# Reading a minibinder's interface with a ferritin-like protein

The target is a bacterial ferritin-like diiron domain-containing protein.

Target sequence: MNTPNDQAEQHIGETKGLPNHAHDLVHDLGSRLDALWRYDQYIANADQAGVPDSKQFWQELKTQETKNIDRLKELIRQRVKDGSF

Starting binder sequence: GEYRIYYLIDDGSLVYVMELDDDDDDDDLTFTVNFVLDDTEYTATFDISDNSVTVNGITYPFSRHFDVIAFRFELDGQPFLGIRYRNKFIILRL

The two are predicted to dock like this:
């Protein structure tokens, strides 16, 4: 059985693998950025169709997702800063 | 092959690019991503066989987990985190 201490003796950030928790942060950030990019198209499509309640929904999601992304950025920065990324 | 690079988000702390070159990944052990940061164009060249990425003439090792690559690099003494995931490239100012 390998212990966390055996893995901790290796330098973090070298050519070894990215730990699971860091992968999750990065993967989720990428997914949310992808969604954020699509909301501009969804807003434009709803505007063209003349359905302002749908347009507003996408605008609200864009606003919330921007906040989510800001939080993810800080979580990633903190994990890099504390050496756990 | 043909590729497209989209600079989708640039908010001063993060650059997100989608739909990088998708024709070169299967056959090439090296590939290139172009990005703009602070109005300057840069190129990141990945070498899969060497587990490294070169930015602005300096070579850094990268870490990976499945299809996610992450690396720390510097531009003008400022630290950044670069992330490549499939057709996405993310640059986060640290």
């Amino acid at each position: 059985m390998n212990t966390p201490n055996d893995q901790a003796e290796q330098h973090i950030g070298e050519t070894k693998g990215l730990p699971n928790h860091a992968h999750d942060l990065v993967h989720d950030l990428g997914s949310r950025l992808d969604a954020l990019w699509r909301y501009d198209q969804y807003i434009a499509n709803a505007d063209q169709a003349g359905v302002p309640d749908s347009k507003q929904f996408w605008q609200e999601l864009k606003t919330q997702e921007t906040k989510n992304i800001d939080r993810l950025k800080e979580l990633i920065r903190q994990r890099v800063k504390d050496g756990s990324f | 092959g043909e590729y497209r690079i989209y600079y989708l988000i640039d908010d001063g702390s993060l650059v997100y690019v989608m739909e990088l070159d998708d024709d070169d990944d299967d056959d090439d052990l090296t590939f290139t991503v172009n990005f703009v940061l602070d109005d300057t164009e840069y190129t990141a060249t990945f070498d899969i066989s060497d587990n490294s990425v070169t930015v602005n003439g300096i070579t850094y090792p990268f870490s990976r987990h499945f299809d996610v690559i992450a690396f720390r690099f510097e531009l003008d003494g400022q630290p950044f985190l670069g992330i490549r995931y499939r057709n996405k490239f993310i640059i986060l100012r640290l």

All structures and binding effects here are computed rather than measured, so they may be mistaken.

## The binder's loops and strand 9

What do the binder loop substitutions I9V and D11Y do together?

The mutant scores below the starting design, which remains the baseline. Binder I9 grazes target L33, and D11 forms a salt bridge with target K73. Tyrosine cannot supply that negative charge, a plausible cost, but the mutant has no reliable modelled placement in which to check this.

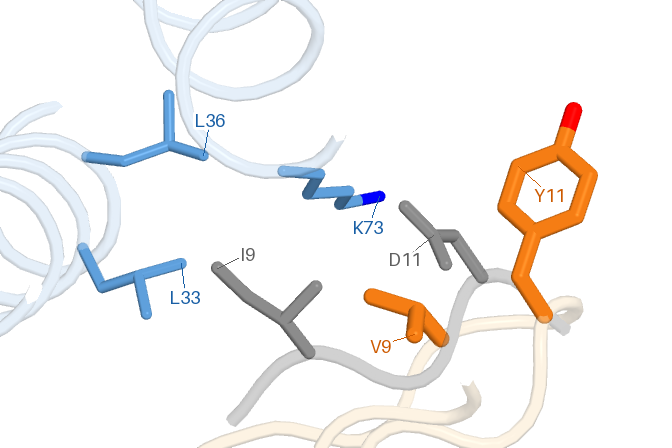
I9V and D11Y are overlaid on the baseline pose near target L33, L36 and K73, with old side chains gray, new ones orange and target residues blue. The close-ups each come from a single predicted structure, whose polar contacts are dashed; a bond that most other predictions lack is treated as absent in the text.

How does the binder fare with F62T in a loop and L92W on strand 9?

It is expected to be a weaker binder, so neither substitution stays. Binder F62 only brushes target T15, whereas L92 nestles against target K73, I76 and R77. Tryptophan may be too bulky for that spot, although the mutant's pose is too uncertain to tell.

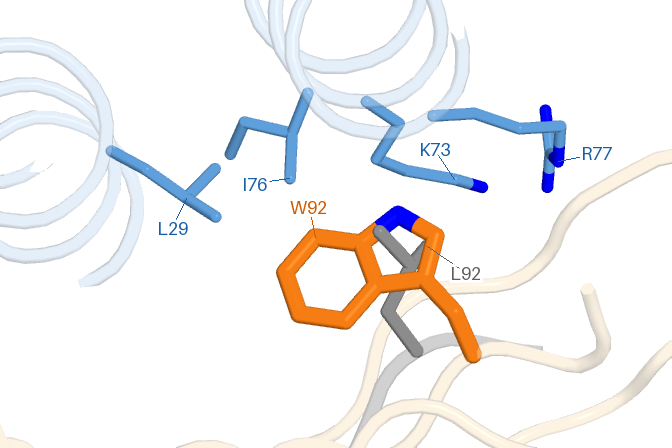
L92W is shown with target L29, K73, I76 and R77.

What follows from combining the loop substitutions S13D and F66R with R93Q on strand 9?

The modelled interaction gets stronger, and all three enter the baseline. Binder position 13 trades a hydrogen bond to target K73 for a salt bridge with target R77, suggesting that an acid suits this basic patch. R66 just reaches target H23, where phenylalanine had no lasting contact. Q93 keeps the backbone hydrogen bond to target R77. Binder L14 loses its packing against target L33 and K73, and the net gain cannot be assigned to one substitution.

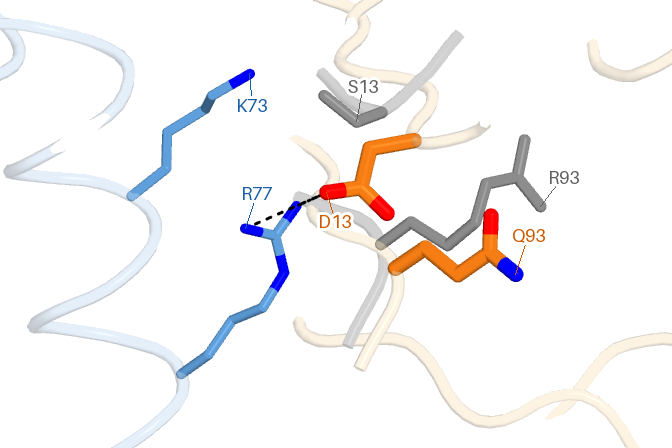
S13D and R93Q appear beside target K73 and R77.

Where does a mutant with R4I and R86H in loops and K88F on strand 9 land?

It scores below the baseline and is dropped. Binder R4 has no stable partner and R86 only skims target H27, but K88 lies against target G30 and L33 and forms a salt bridge with D34. Losing that charge pair is a possible cause, though the mutant yields no dependable pose.

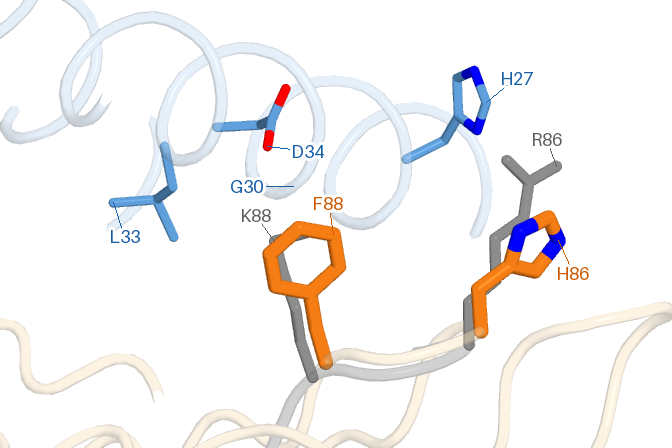
K88F and R86H are drawn with target H27, G30, L33 and D34.

## Strands 6 to 8 and the surrounding loops

How do D67S in a loop, R72I on strand 7 and L81F on strand 8 affect the design?

Together they make the modelled interaction weaker, and the baseline stands. Binder I72 still meets target V80, and F81 adds target I76 to leucine's contacts with V80 and F85. Serine, however, loses the hydrogen bond from D67 to target H23, which may outweigh the extra packing.

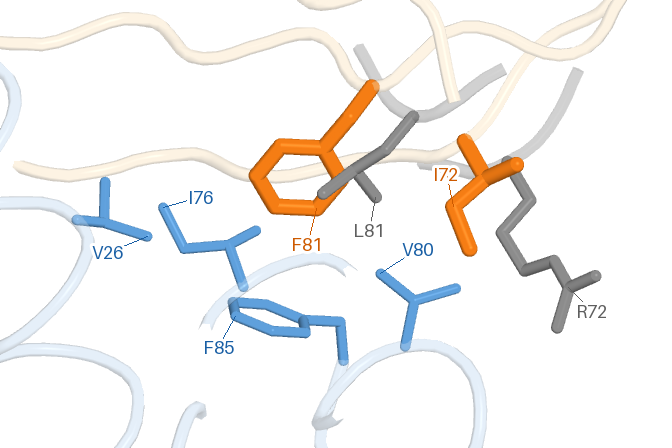
L81F and R72I are shown near target V26, I76, V80 and F85.

What happens when the loop substitution D10R accompanies I83L on strand 8?

A weaker binder is expected, so both are left behind. D10R removes an acid lying close to target D70, which ought to ease repulsion, and L83 touches target V26 as isoleucine does. These local contacts do not explain the result. Elsewhere, binder L81 loses contact with target V80, and L94 with target R77.

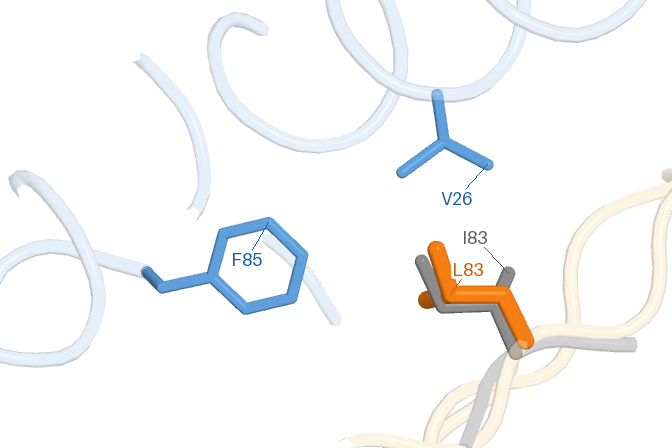
I83L appears with target V26 and F85.

What is the effect of D13F in a loop plus H65N on strand 6?

This mutant scores above the baseline and replaces it. Binder N65 preserves histidine's contacts with target L18, N20 and H23 and adds a hydrogen bond to the L18 backbone. Binder R64 also bonds to that backbone, and R66 to target N20 and H23, so the smaller amide may let this segment settle closer. F13 gives up the salt bridge with target R77 and leans on K73, but its own contribution is unclear.

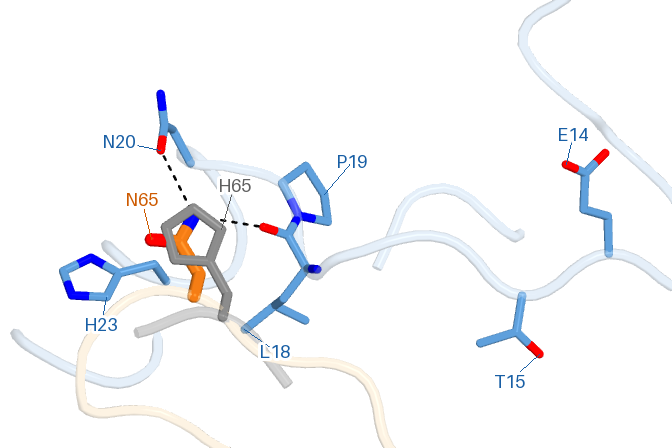
H65N is drawn among target E14, T15, L18, P19, N20 and H23.

How does the design respond to R4K and L94M, in loops near its two ends?

The modelled interaction gets much weaker, and neither is kept. Binder R4 rests against target W37, while lysine finds no steady partner. M94 retains leucine's contacts with target R77 and V80, and binder R66 loses its hydrogen bond to target N20. Arginine's flat tip may suit the tryptophan ring better, but the contacts hardly account for so large a drop.

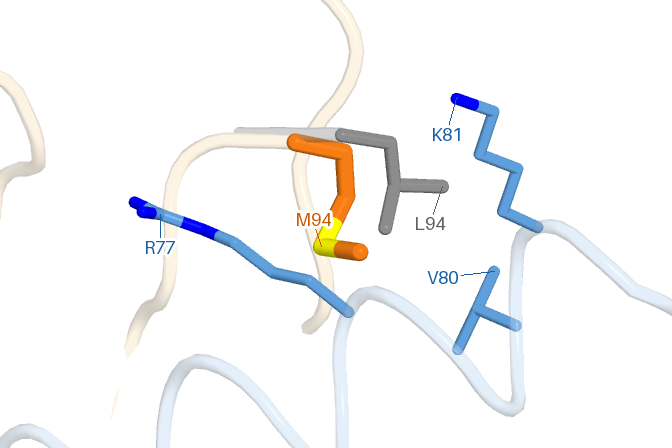
L94M is shown beside target R77, V80 and K81.

What comes of R72Q on strand 7 together with Y85D on strand 8?

The mutant is expected to be a stronger binder and becomes the baseline. Binder D85 keeps a hydrogen bond to target H27 while shedding tyrosine's packing against V26, H27 and G30. Q72 only grazes target V80, which arginine met more fully. The binder shifts, so that R4 forms a salt bridge with target D34 and Y6 engages target L33 and D34. The benefit may come from this repositioning.

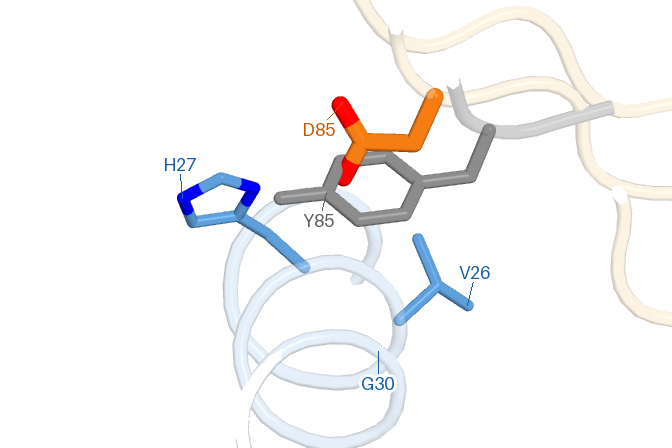
Y85D appears with target V26, H27 and G30.

## The binder's early loops and their partners across the interface

How do the loop substitutions Y6G and F13K compare with the baseline?

They score about level with it and are not adopted. Glycine removes binder Y6's contact with target L33 and its hydrogen bond to D34. K13 merely brushes target R77, whereas F13 now lies against target L33 and L36. The pose moves, bringing binder Y7 onto target W37 and I9 onto target L33, which may offset the losses.

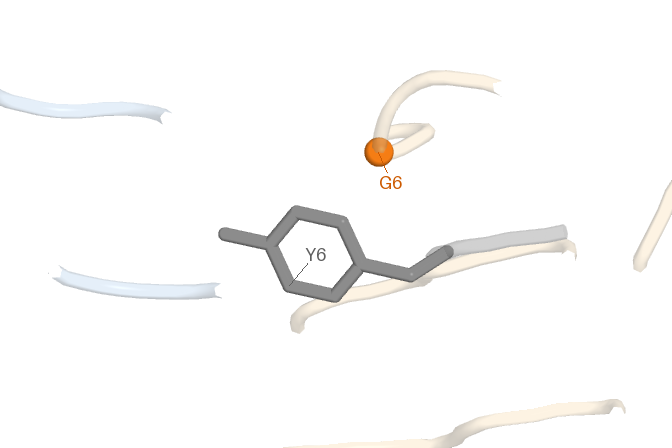
Y6G is shown with the baseline binder overlaid on the new pose and no target residue near enough to draw.

What do I9V and L94N, both in loops, do as a pair?

They score below the baseline, which is retained. Binder position 9 loses its backbone hydrogen bond to target K73. N94 hydrogen-bonds to target R77 but gives up leucine's packing against R77 and V80, and the pose shifts. A small polar group may cover that valine poorly, although I9V could also be responsible.

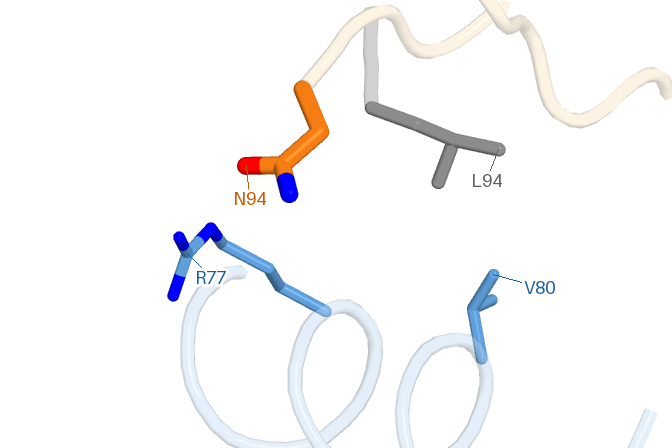
L94N is drawn next to target R77 and V80.

How does a mutant carrying F13L in a loop, Q72K on strand 7 and L81Y on strand 8 perform?

It is expected to be a much weaker binder and is set aside. Binder K72 trades glutamine's light touch on target V80 for a hydrogen bond to the target F85 backbone. Y81 stays against target F85 and adds a hydrogen bond to H23. But L13 lacks phenylalanine's contacts with target L33 and L36, and in the shifted pose binder Y6 and L8 also leave L33. The new polar bonds apparently cannot repay the lost hydrophobic contact.

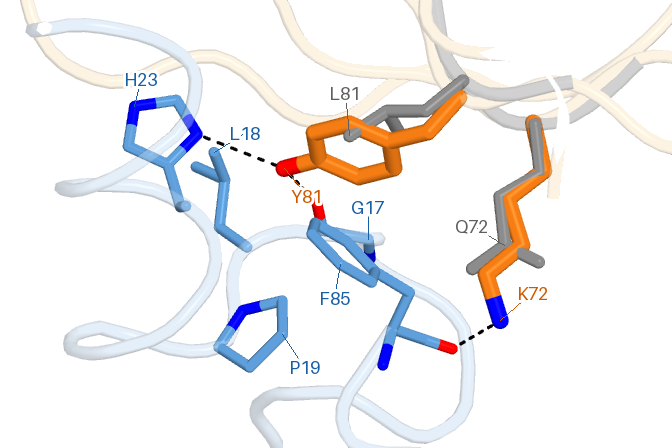
L81Y and Q72K appear near target G17, L18, P19, H23 and F85, with the baseline binder overlaid on the new pose.

## Around the target's histidines and basic patch

What results from Y6N in a loop and N65Q on strand 6?

The modelled interaction gets weaker, leaving the baseline unchanged. Binder Q65 makes the same kinds of contact as asparagine with target L18, N20 and H23. N6, however, loses tyrosine's hold on target L33 and D34, and binder R4 parts from target D34 and W37 as the pose moves. This points toward position 6 without proving it.

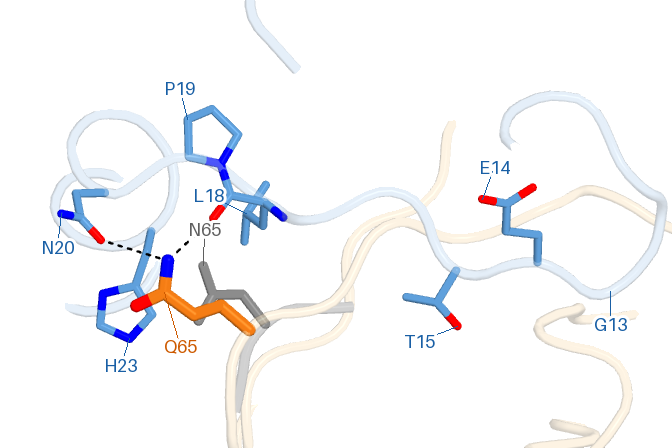
N65Q is shown among target G13, E14, T15, L18, P19, N20 and H23.

Where do R66Q in a loop and L92D on strand 9 leave the design?

It scores below the baseline, so both are discarded. Binder Q66 still touches target H23 but lacks arginine's hydrogen bonds to N20 and H23. In a shifted pose, D92 gains a salt bridge with target K73 while losing leucine's packing against I76 and R77. Taken with L92W, this suggests that a medium-sized nonpolar side chain fits here, though neither substitution is tested alone.

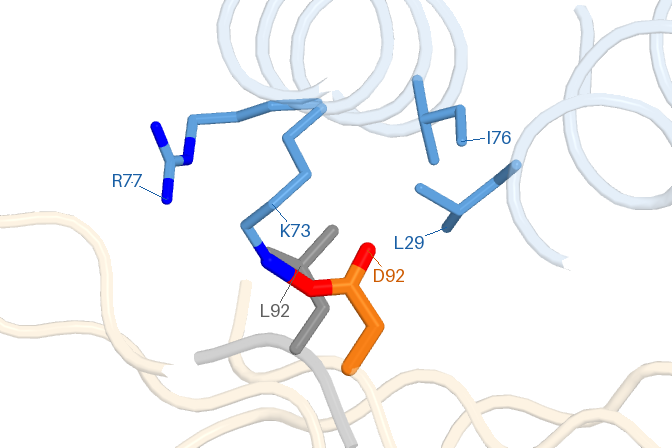
L92D is drawn with target L29, K73, I76 and R77.

What happens with F13D in a loop and A70V on strand 7?

The modelled interaction gets stronger, and both join the baseline. Binder position 13 leaves target L33 and L36 to form salt bridges with K73 and R77. V70 meets target L18 and F85 as alanine does, perhaps filling the space better. The pose shifts, and binder L14 and Y16 take over from Y6 at target L33. Since both removing and restoring D13 accompany gains, its value may depend on the other substitutions.

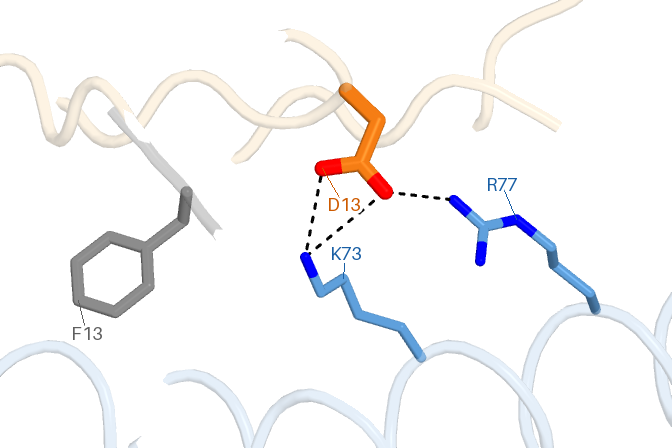
F13D appears beside target K73 and R77, with the baseline binder overlaid on the new pose.

How does the binder do with R66E in a loop and D85Y on strand 8?

It scores far below the baseline, and neither substitution is carried forward. The hydrogen bonds from binder R66 to target H23 and from binder D85 to target H27 both give way to glancing contacts. Tyrosine bonds to H27 in an earlier baseline, so its fit probably depends on the pose.

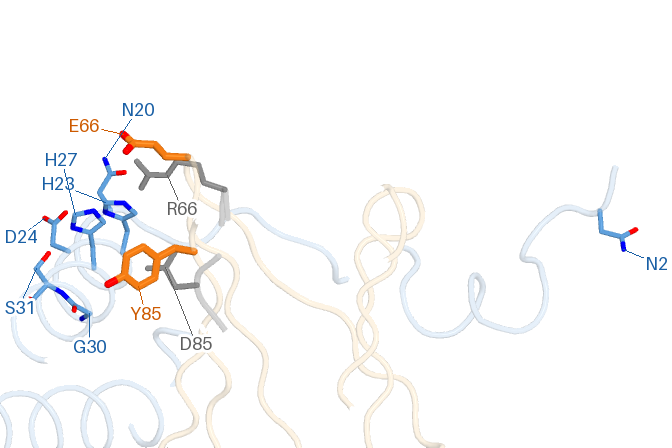
R66E and D85Y are shown with target N2, N20, H23, D24, H27, G30 and S31.

## The whole interface

The best design carries S13D, H65N, F66R, A70V, R72Q, Y85D and R93Q. It is expected to be a much stronger binder than the starting design, and its interface is predicted with confidence.

Final binder sequence: GEYRIYYLIDDGDLVYVMELDDDDDDDDLTFTVNFVLDDTEYTATFDISDNSVTVNGITYPFSRNRDVIVFQFELDGQPFLGIRDRNKFIILQL

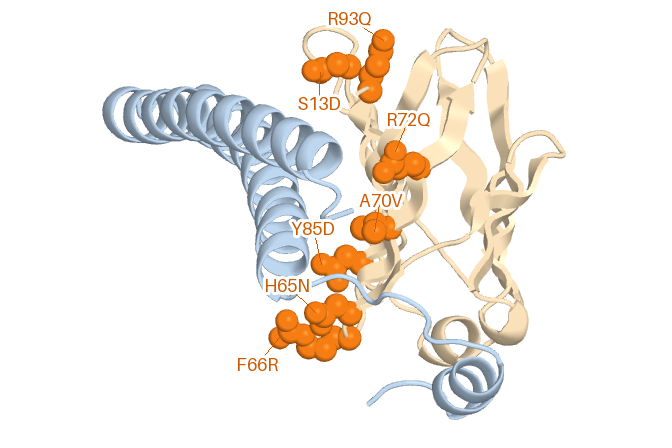
The final complex shows the target in pale blue and the binder in pale orange, with side chains that differ from the start as orange spheres.

Because every mutant combines substitutions, preferences at single positions are inferences. The predictions favor hydrogen bonding along the target's L18 loop and the adjoining helix: a compact amide at binder position 65 for target L18 and N20, arginine at 66 for target H23, and aspartate at 85 for target H27. In the final pose, acids complement the basic patch, with binder D10 pairing with target K73 and D13 with both K73 and R77.

Between these polar sites, the predictions favor moderately sized hydrophobic side chains. Binder V70 and L81 meet target F85, I83 meets target V26, L92 meets target I76, and L94 meets target V80. Binder L14, Y16 and I90 cover target L33, with K88 beside target D34.

The predictions disfavor combinations that put a bulky or charged residue at binder position 92, replace R66, K88 or L94, or uncover target L33 without another side chain moving in. They tend to favor new hydrogen bonds and salt bridges when the nearby hydrophobic packing is preserved or replaced.